Biochemist: The target is a SnoaL-like domain-containing protein from Pseudomonadota: MMPNPSLDLEDRLAIQDLLFRYARAADTRDVAAFAGCFRPGRVHITGPGFEVRDAQQNIDTLASMFEWTMHKVHNHEYTVRDAQAQGYCYCVATHVKREQGRRVKIDWHIRYEDELVRADGAWRFVRRHLDVGLIETLPLD

The starting nanobody is: EVQLVESGGGVVQPGGSLRLSCVASRITLSTIGSAWYRQTPGNQRDWLATIWSGGVTLYADSVKGRFTVSRDNAKNTVYLQMNSLRPEDTALYYCRDFLGDYWGQGTLVTVSS

Here is the predicted structure of the unmutated complex.
Amino acid sequence: MMPNPSLDLEDRLAIQDLLFRYARAADTRDVAAFAGCFRPGRVHITGPGFEVRDAQQNIDTLASMFEWTMHKVHNHEYTVRDAQAQGYCYCVATHVKREQGRRVKIDWHIRYEDELVRADGAWRFVRRHLDVGLIETLPLD
Amino acid sequence: EVQLVESGGGVVQPGGSLRLSCVASRITLSTIGSAWYRQTPGNQRDWLATIWSGGVTLYADSVKGRFTVSRDNAKNTVYLQMNSLRPEDTALYYCRDFLGDYWGQGTLVTVSS
Repeated sequence: MMPNPSLDLEDRLAIQDLLFRYARAADTRDVAAFAGCFRPGRVHITGPGFEVRDAQQNIDTLASMFEWTMHKVHNHEYTVRDAQAQGYCYCVATHVKREQGRRVKIDWHIRYEDELVRADGAWRFVRRHLDVGLIETLPLD
Repeated sequence: EVQLVESGGGVVQPGGSLRLSCVASRITLSTIGSAWYRQTPGNQRDWLATIWSGGVTLYADSVKGRFTVSRDNAKNTVYLQMNSLRPEDTALYYCRDFLGDYWGQGTLVTVSS
């Protein structure tokens, strides 16, 4: 029996699309798209000293603290089994804000640890955990 | 080496209950997903339930409402509580961590009148 690589490829591409939608939704402050990355009504993000269960609150916090963000998603790997997946994704999340009139760039070097489910034709996060390895702050001006 | 050992199987009448245990060594179940499967002769293993690291549980339609998966982190143990058992639940039951690629001996559940 030959394996069916197009089915494996479809899951891999769909998971990658989810990772990109999360990043884009956060960077464009799109609350509905951000919430849509998670199981309906079940936003769950954890990290060093924080837990988020509300998409609107998370996006409002980003908008109030930073004038600009870019989530740069890269290296990722997921194991898919029984319409569920577990894996990791690296991201450098760049944030720009002003301190005393000067722009500052703050980069979070993140390894996301993710649990996913596929339901109703779509992959969604069950939980996304941020393991922050490095935070870098540089003046821009 | 990683080991997952199933226990708690036995013979029970229809409508009865049974609790299966899965004890892990050399991995910490609270940091990974764990799942229960069952197998009848001549068939592939069927997924039944998953408990994720954050405590979220998922169930196959065939057992939803009758089976409950849970975890005791202090004992590094995952449980499957099986209620309202039916003859078609007769099978060899296995646990597996989500990232593992091995199967143990399983524990046999027989439901017969």

Structural biologist: Every structure and every effect on binding here is computed, reflecting how a structure prediction model rates the interface, and none is measured.

Biochemist: Numbering sequentially along each chain, what does tyrosine in place of the binder's Leu99, in CDR3, do?

Structural biologist: The calculation disfavors it. Neither version settles into a reliable pose, so contacts cannot say why.

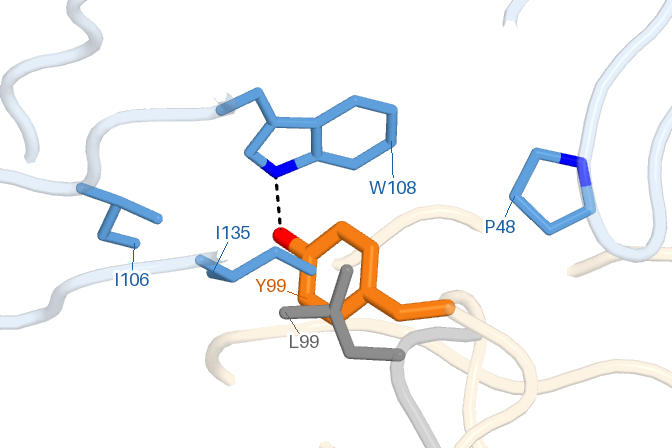
Tyrosine in place of Leu99 near target Pro48, Ile106, Trp108 and Ile135, old binder overlaid on the new pose, with the old side chain gray, the new orange and target residues blue. Dashes in these pictures mark polar contacts in a single prediction; the text follows the consensus of the predictions, so the two can differ.

Biochemist: And arginine in place of Gly54, in CDR2?

Structural biologist: It comes out behind the starting design in the prediction, and the binder's placement stays uncertain.

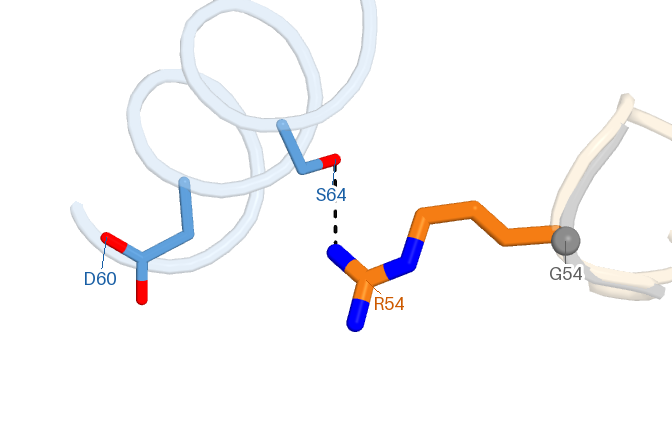
Arginine in place of Gly54 near target Asp60 and Ser64, old binder overlaid on the new pose.

Biochemist: Serine in place of Trp52, also in CDR2?

Structural biologist: Predicted affinity falls. A large aromatic surface is gone, but there is no dependable pose to interpret.

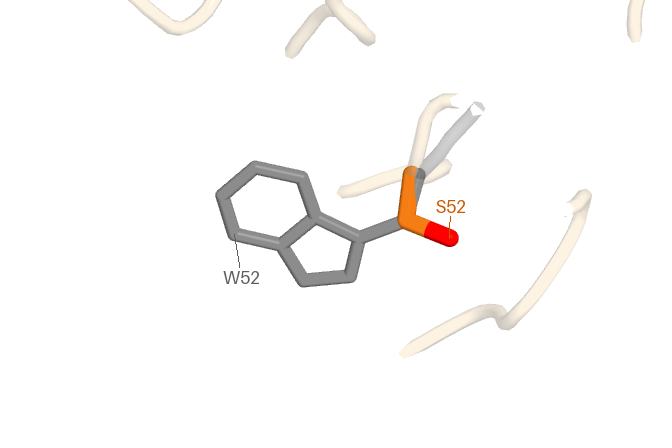
Serine in place of Trp52, old binder overlaid on the new pose.

Biochemist: What about asparagine in place of Trp52?

Structural biologist: That too is inferior by the score, with no trustworthy contacts. The starting design remains the current lead.

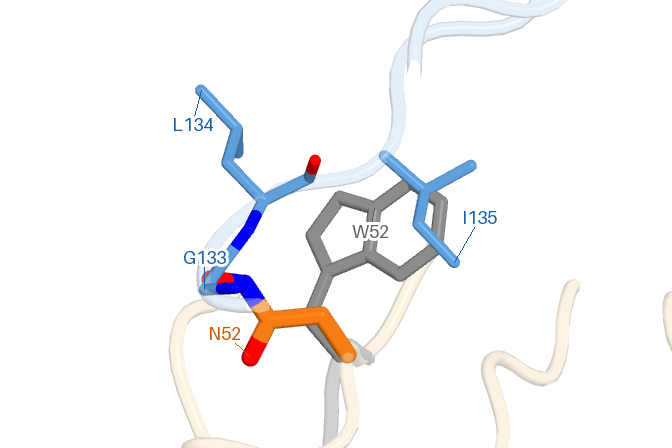
Asparagine in place of Trp52 near target Gly133, Leu134 and Ile135, old binder overlaid on the new pose.

Biochemist: Suppose one step combines lysine in place of Ser53, arginine in place of Gly54 and tryptophan in place of Phe98.

Structural biologist: The calculation favors it, and all three carry into the current lead. A well-defined pose appears. In CDR2, Lys53 and Arg54 form salt bridges with the target's Glu113, although Arg54 also lies near the like-charged target Arg127. In CDR3, Trp98 rests against target Arg81, Gln84, Ala85 and Gln86, and makes a backbone hydrogen bond to Arg81. This step cannot apportion credit, but Arg54 did not help alone, so any benefit from it seems to need its companions.

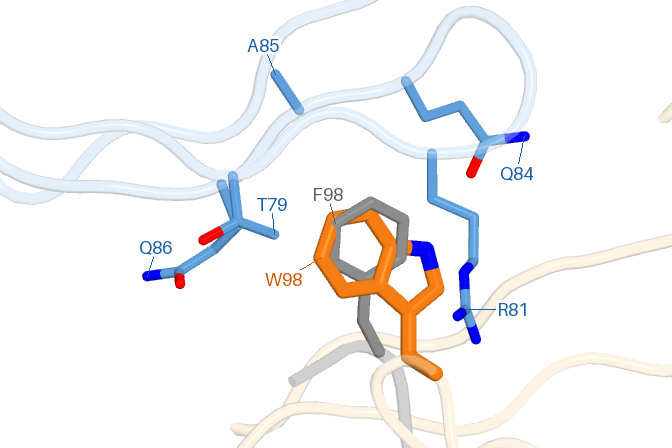
Tryptophan in place of Phe98, with target Thr79, Arg81, Gln84, Ala85 and Gln86.

Biochemist: Now serine in place of Val56, isoleucine in place of Trp98 and arginine in place of Asp101?

Structural biologist: Predicted affinity falls steeply, and the pose becomes unreliable. In the current lead, Val56 in CDR2 touches target Glu115 and Arg127, while Asp101 in CDR3 forms a salt bridge with target Arg81. Reversing that charge could bring repulsion, and the other swaps shrink packing surfaces, but their effects cannot be separated.

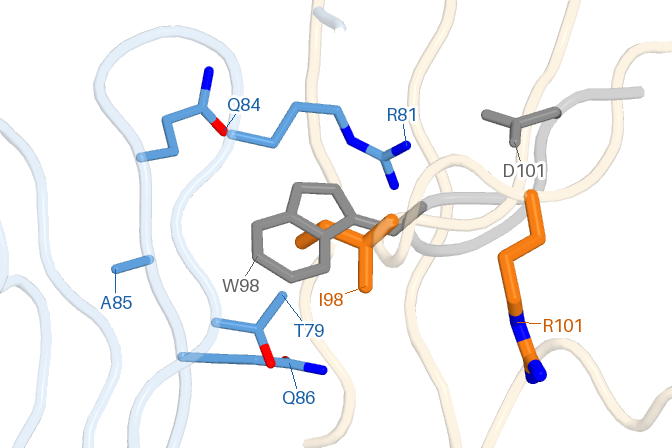
Isoleucine in place of Trp98 and arginine in place of Asp101, with target Thr79, Arg81, Gln84, Ala85 and Gln86.

Biochemist: How about serine in place of Thr50, asparagine in place of Trp98 and glutamine in place of Gly100?

Structural biologist: The variant comes out far behind in the prediction, without a settled pose. Thr50 in CDR2 hydrogen-bonds to target Gln84 in the current lead, and Gly100 in CDR3 makes a backbone hydrogen bond to target Arg81. Losing the tryptophan's broad face is a plausible cause, though any of the swaps could contribute.

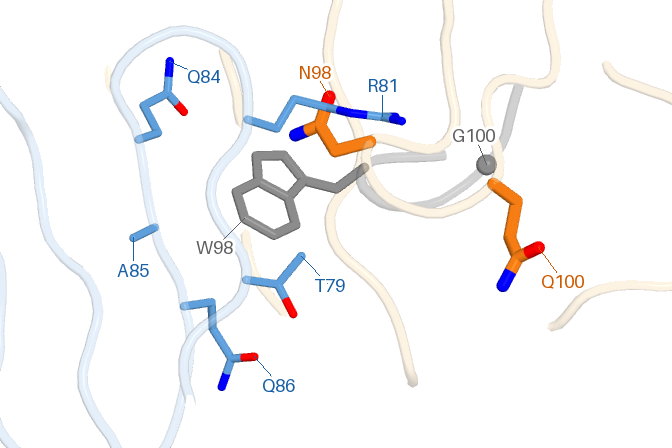
Asparagine in place of Trp98 and glutamine in place of Gly100, overlaid on the earlier pose, with target Thr79, Arg81, Gln84, Ala85 and Gln86.

Biochemist: Just glutamine in place of Arg54?

Structural biologist: It is much less likely to bind, by the model, and its placement is unclear. Glutamine is long and polar but neutral, so it cannot keep the salt bridge to target Glu113. That pairing apparently outweighs any repulsion from target Arg127.

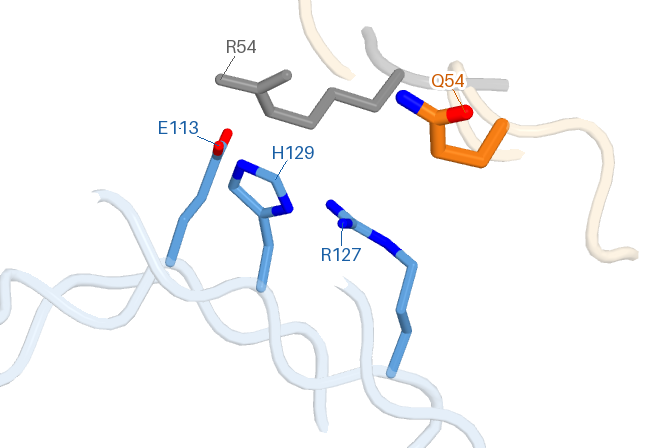
Glutamine in place of Arg54, with target Glu113, Arg127 and His129.

Biochemist: And phenylalanine in place of Trp98, restoring the original residue?

Structural biologist: It is disfavored by the calculation, and confidence in the pose is lost. This isolates the tryptophan's contribution. Being aromatic seems insufficient here; the larger ring system probably covers the target's strand residues from Arg81 to Gln86 better.

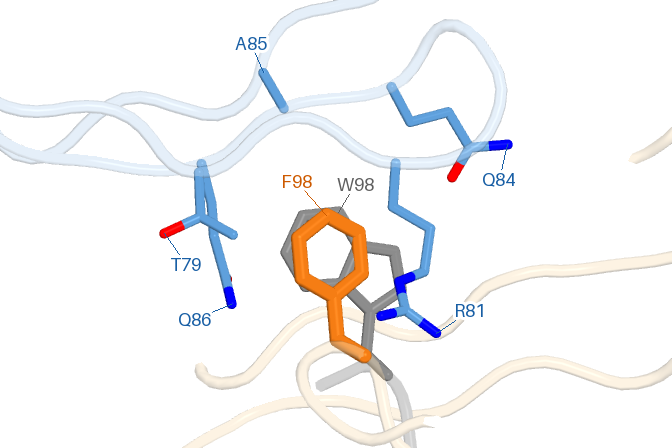
Phenylalanine in place of Trp98, with target Thr79, Arg81, Gln84, Ala85 and Gln86.

Biochemist: Leucine in place of Lys53?

Structural biologist: Predicted affinity falls sharply, and no firm pose survives. Leucine cannot replace the lysine's salt bridge to target Glu113, which suggests this acidic spot suits a positive partner better than a greasy one.

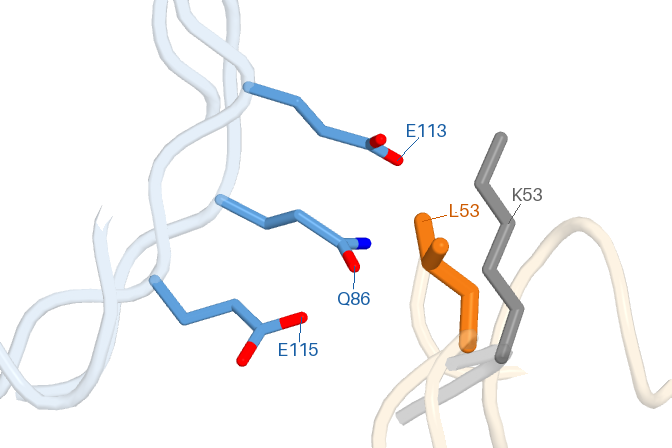
Leucine in place of Lys53, with target Gln86, Glu113 and Glu115.

Biochemist: What does glutamine in place of Gly100 do by itself?

Structural biologist: It is inferior by the score, so the current lead stands. The backbone hydrogen bond to target Arg81 persists, and the binder's Tyr37 and Arg54 even gain packing against target Asp82 and His129, respectively. The contacts do not explain the decline.

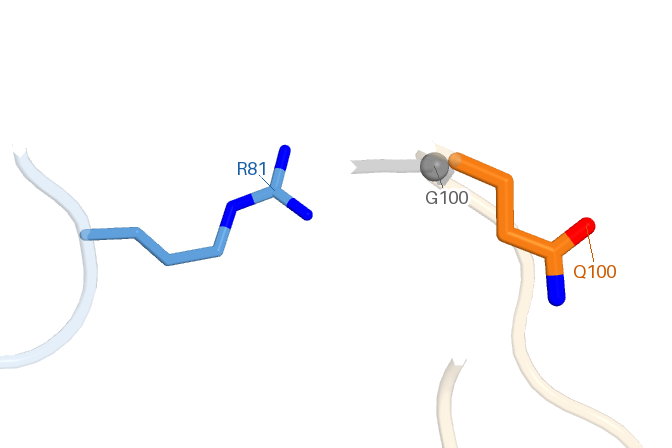
Glutamine in place of Gly100, with target Arg81.

Biochemist: And tyrosine in place of Leu99, on this background?

Structural biologist: Predicted affinity rises greatly, and Tyr99 joins the current lead. Leucine only leans on target Thr79. Tyrosine keeps that contact, hydrogen-bonds to target Gln86 and makes a backbone hydrogen bond to target Arg81, while the binder's Trp98 loses its own. Elsewhere, the binder's Arg96 moves clear of the like-charged Arg81, though its Lys64 approaches target Arg39. A ring with a polar tip plausibly suits these polar strands. The same swap was disfavored in the starting design, so its value seems to depend on an established pose.

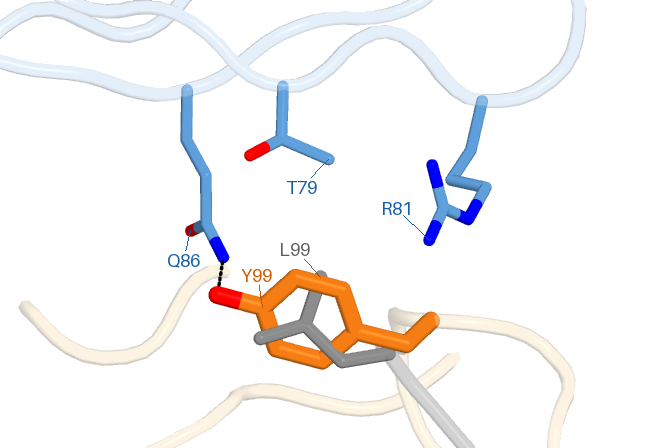
Tyrosine in place of Leu99, with target Thr79, Arg81 and Gln86.

Biochemist: What about phenylalanine in place of Trp52?

Structural biologist: It comes out ahead in the prediction and is carried forward. Phenylalanine still lies against target Gln84, Gln86 and Glu115, but gives up the tryptophan's contact with target Val126 and its hydrogen bond to the target's Ala85 backbone. The binder's Ile32 and Lys53 gain backbone hydrogen bonds to Gln86, while Tyr99 loses its bond to that residue. The smaller ring may let the loops sit closer.

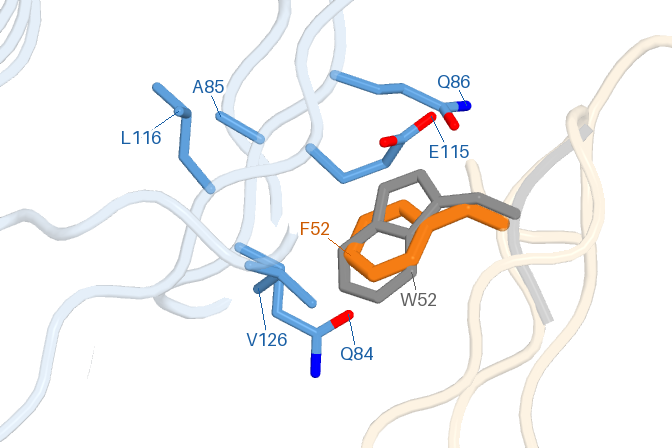
Phenylalanine in place of Trp52, with target Gln84, Ala85, Gln86, Glu115, Leu116 and Val126.

Biochemist: Then glutamine in place of Phe52?

Structural biologist: The calculation strongly disfavors it, and the pose is no longer dependable. Although the neighboring target residues are polar, a flat ring probably packs across them better than a flexible amide. That fits the earlier serine and asparagine results too.

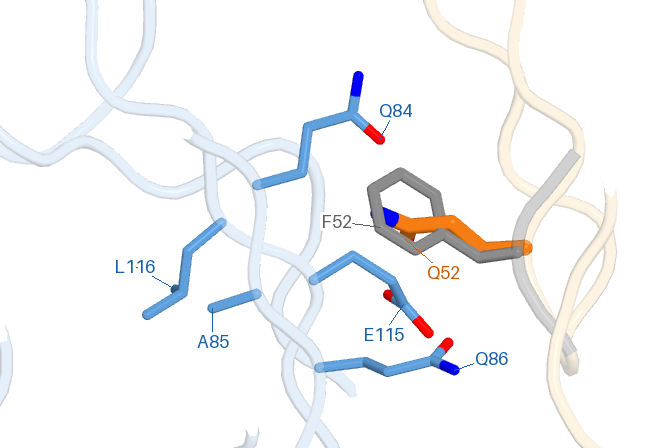
Glutamine in place of Phe52, overlaid on the earlier pose, with target Gln84, Ala85, Gln86, Glu115 and Leu116.

Biochemist: Glycine in place of Ser30, in CDR1?

Structural biologist: The prediction is essentially unchanged, and the current lead keeps its serine. Neither residue touches the target consistently. Contacts shift elsewhere without a net effect: the binder's Trp98 gains a hydrogen bond to target Thr79, while its Arg96 loses a salt bridge to target Asp82.

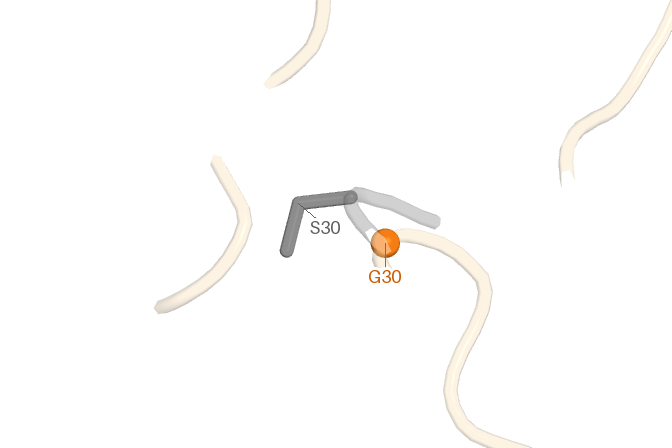
Glycine in place of Ser30, with no target residue near enough to draw.

Biochemist: Which design is best overall?

Structural biologist: The one with Phe52, Lys53, Arg54, Trp98 and Tyr99, which has a confidently modelled interface and is far superior to the start by the score: EVQLVESGGGVVQPGGSLRLSCVASRITLSTIGSAWYRQTPGNQRDWLATIFKRGVTLYADSVKGRFTVSRDNAKNTVYLQMNSLRPEDTALYYCRDWYGDYWGQGTLVTVSS

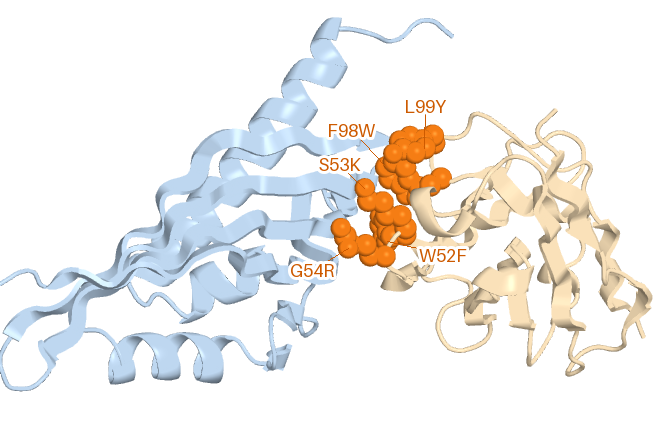
The final complex, target pale blue and binder pale orange, with side chains that differ from the start as orange spheres.

Biochemist: So what does this target want from a binder?

Structural biologist: The predictions favor aromatic side chains laid across its polar strands: tryptophan at binder position 98 over target Thr79, Arg81 and Gln84 to Gln86, tyrosine at 99 beside Thr79 and Arg81, and phenylalanine at 52 over Gln84, Gln86 and Glu115. They also favor positive residues at 53 and 54. In the final model, Arg54 holds the salt bridge to target Glu113, while Lys53 contacts target Gln86.

Around that core, the binder's Tyr37 and Arg96 engage target Asp82, its Trp47, Thr50 and Leu58 meet target Gln84, and its Val56 covers target Val126, though none of these is tested singly.

The calculations argue against polar, nonaromatic residues at 52, a smaller ring at 98, leucine at 53, and glutamine at 54 or 100. They favor the core residues in combination, since Arg54 and Tyr99 are each disfavored when added alone to the starting design.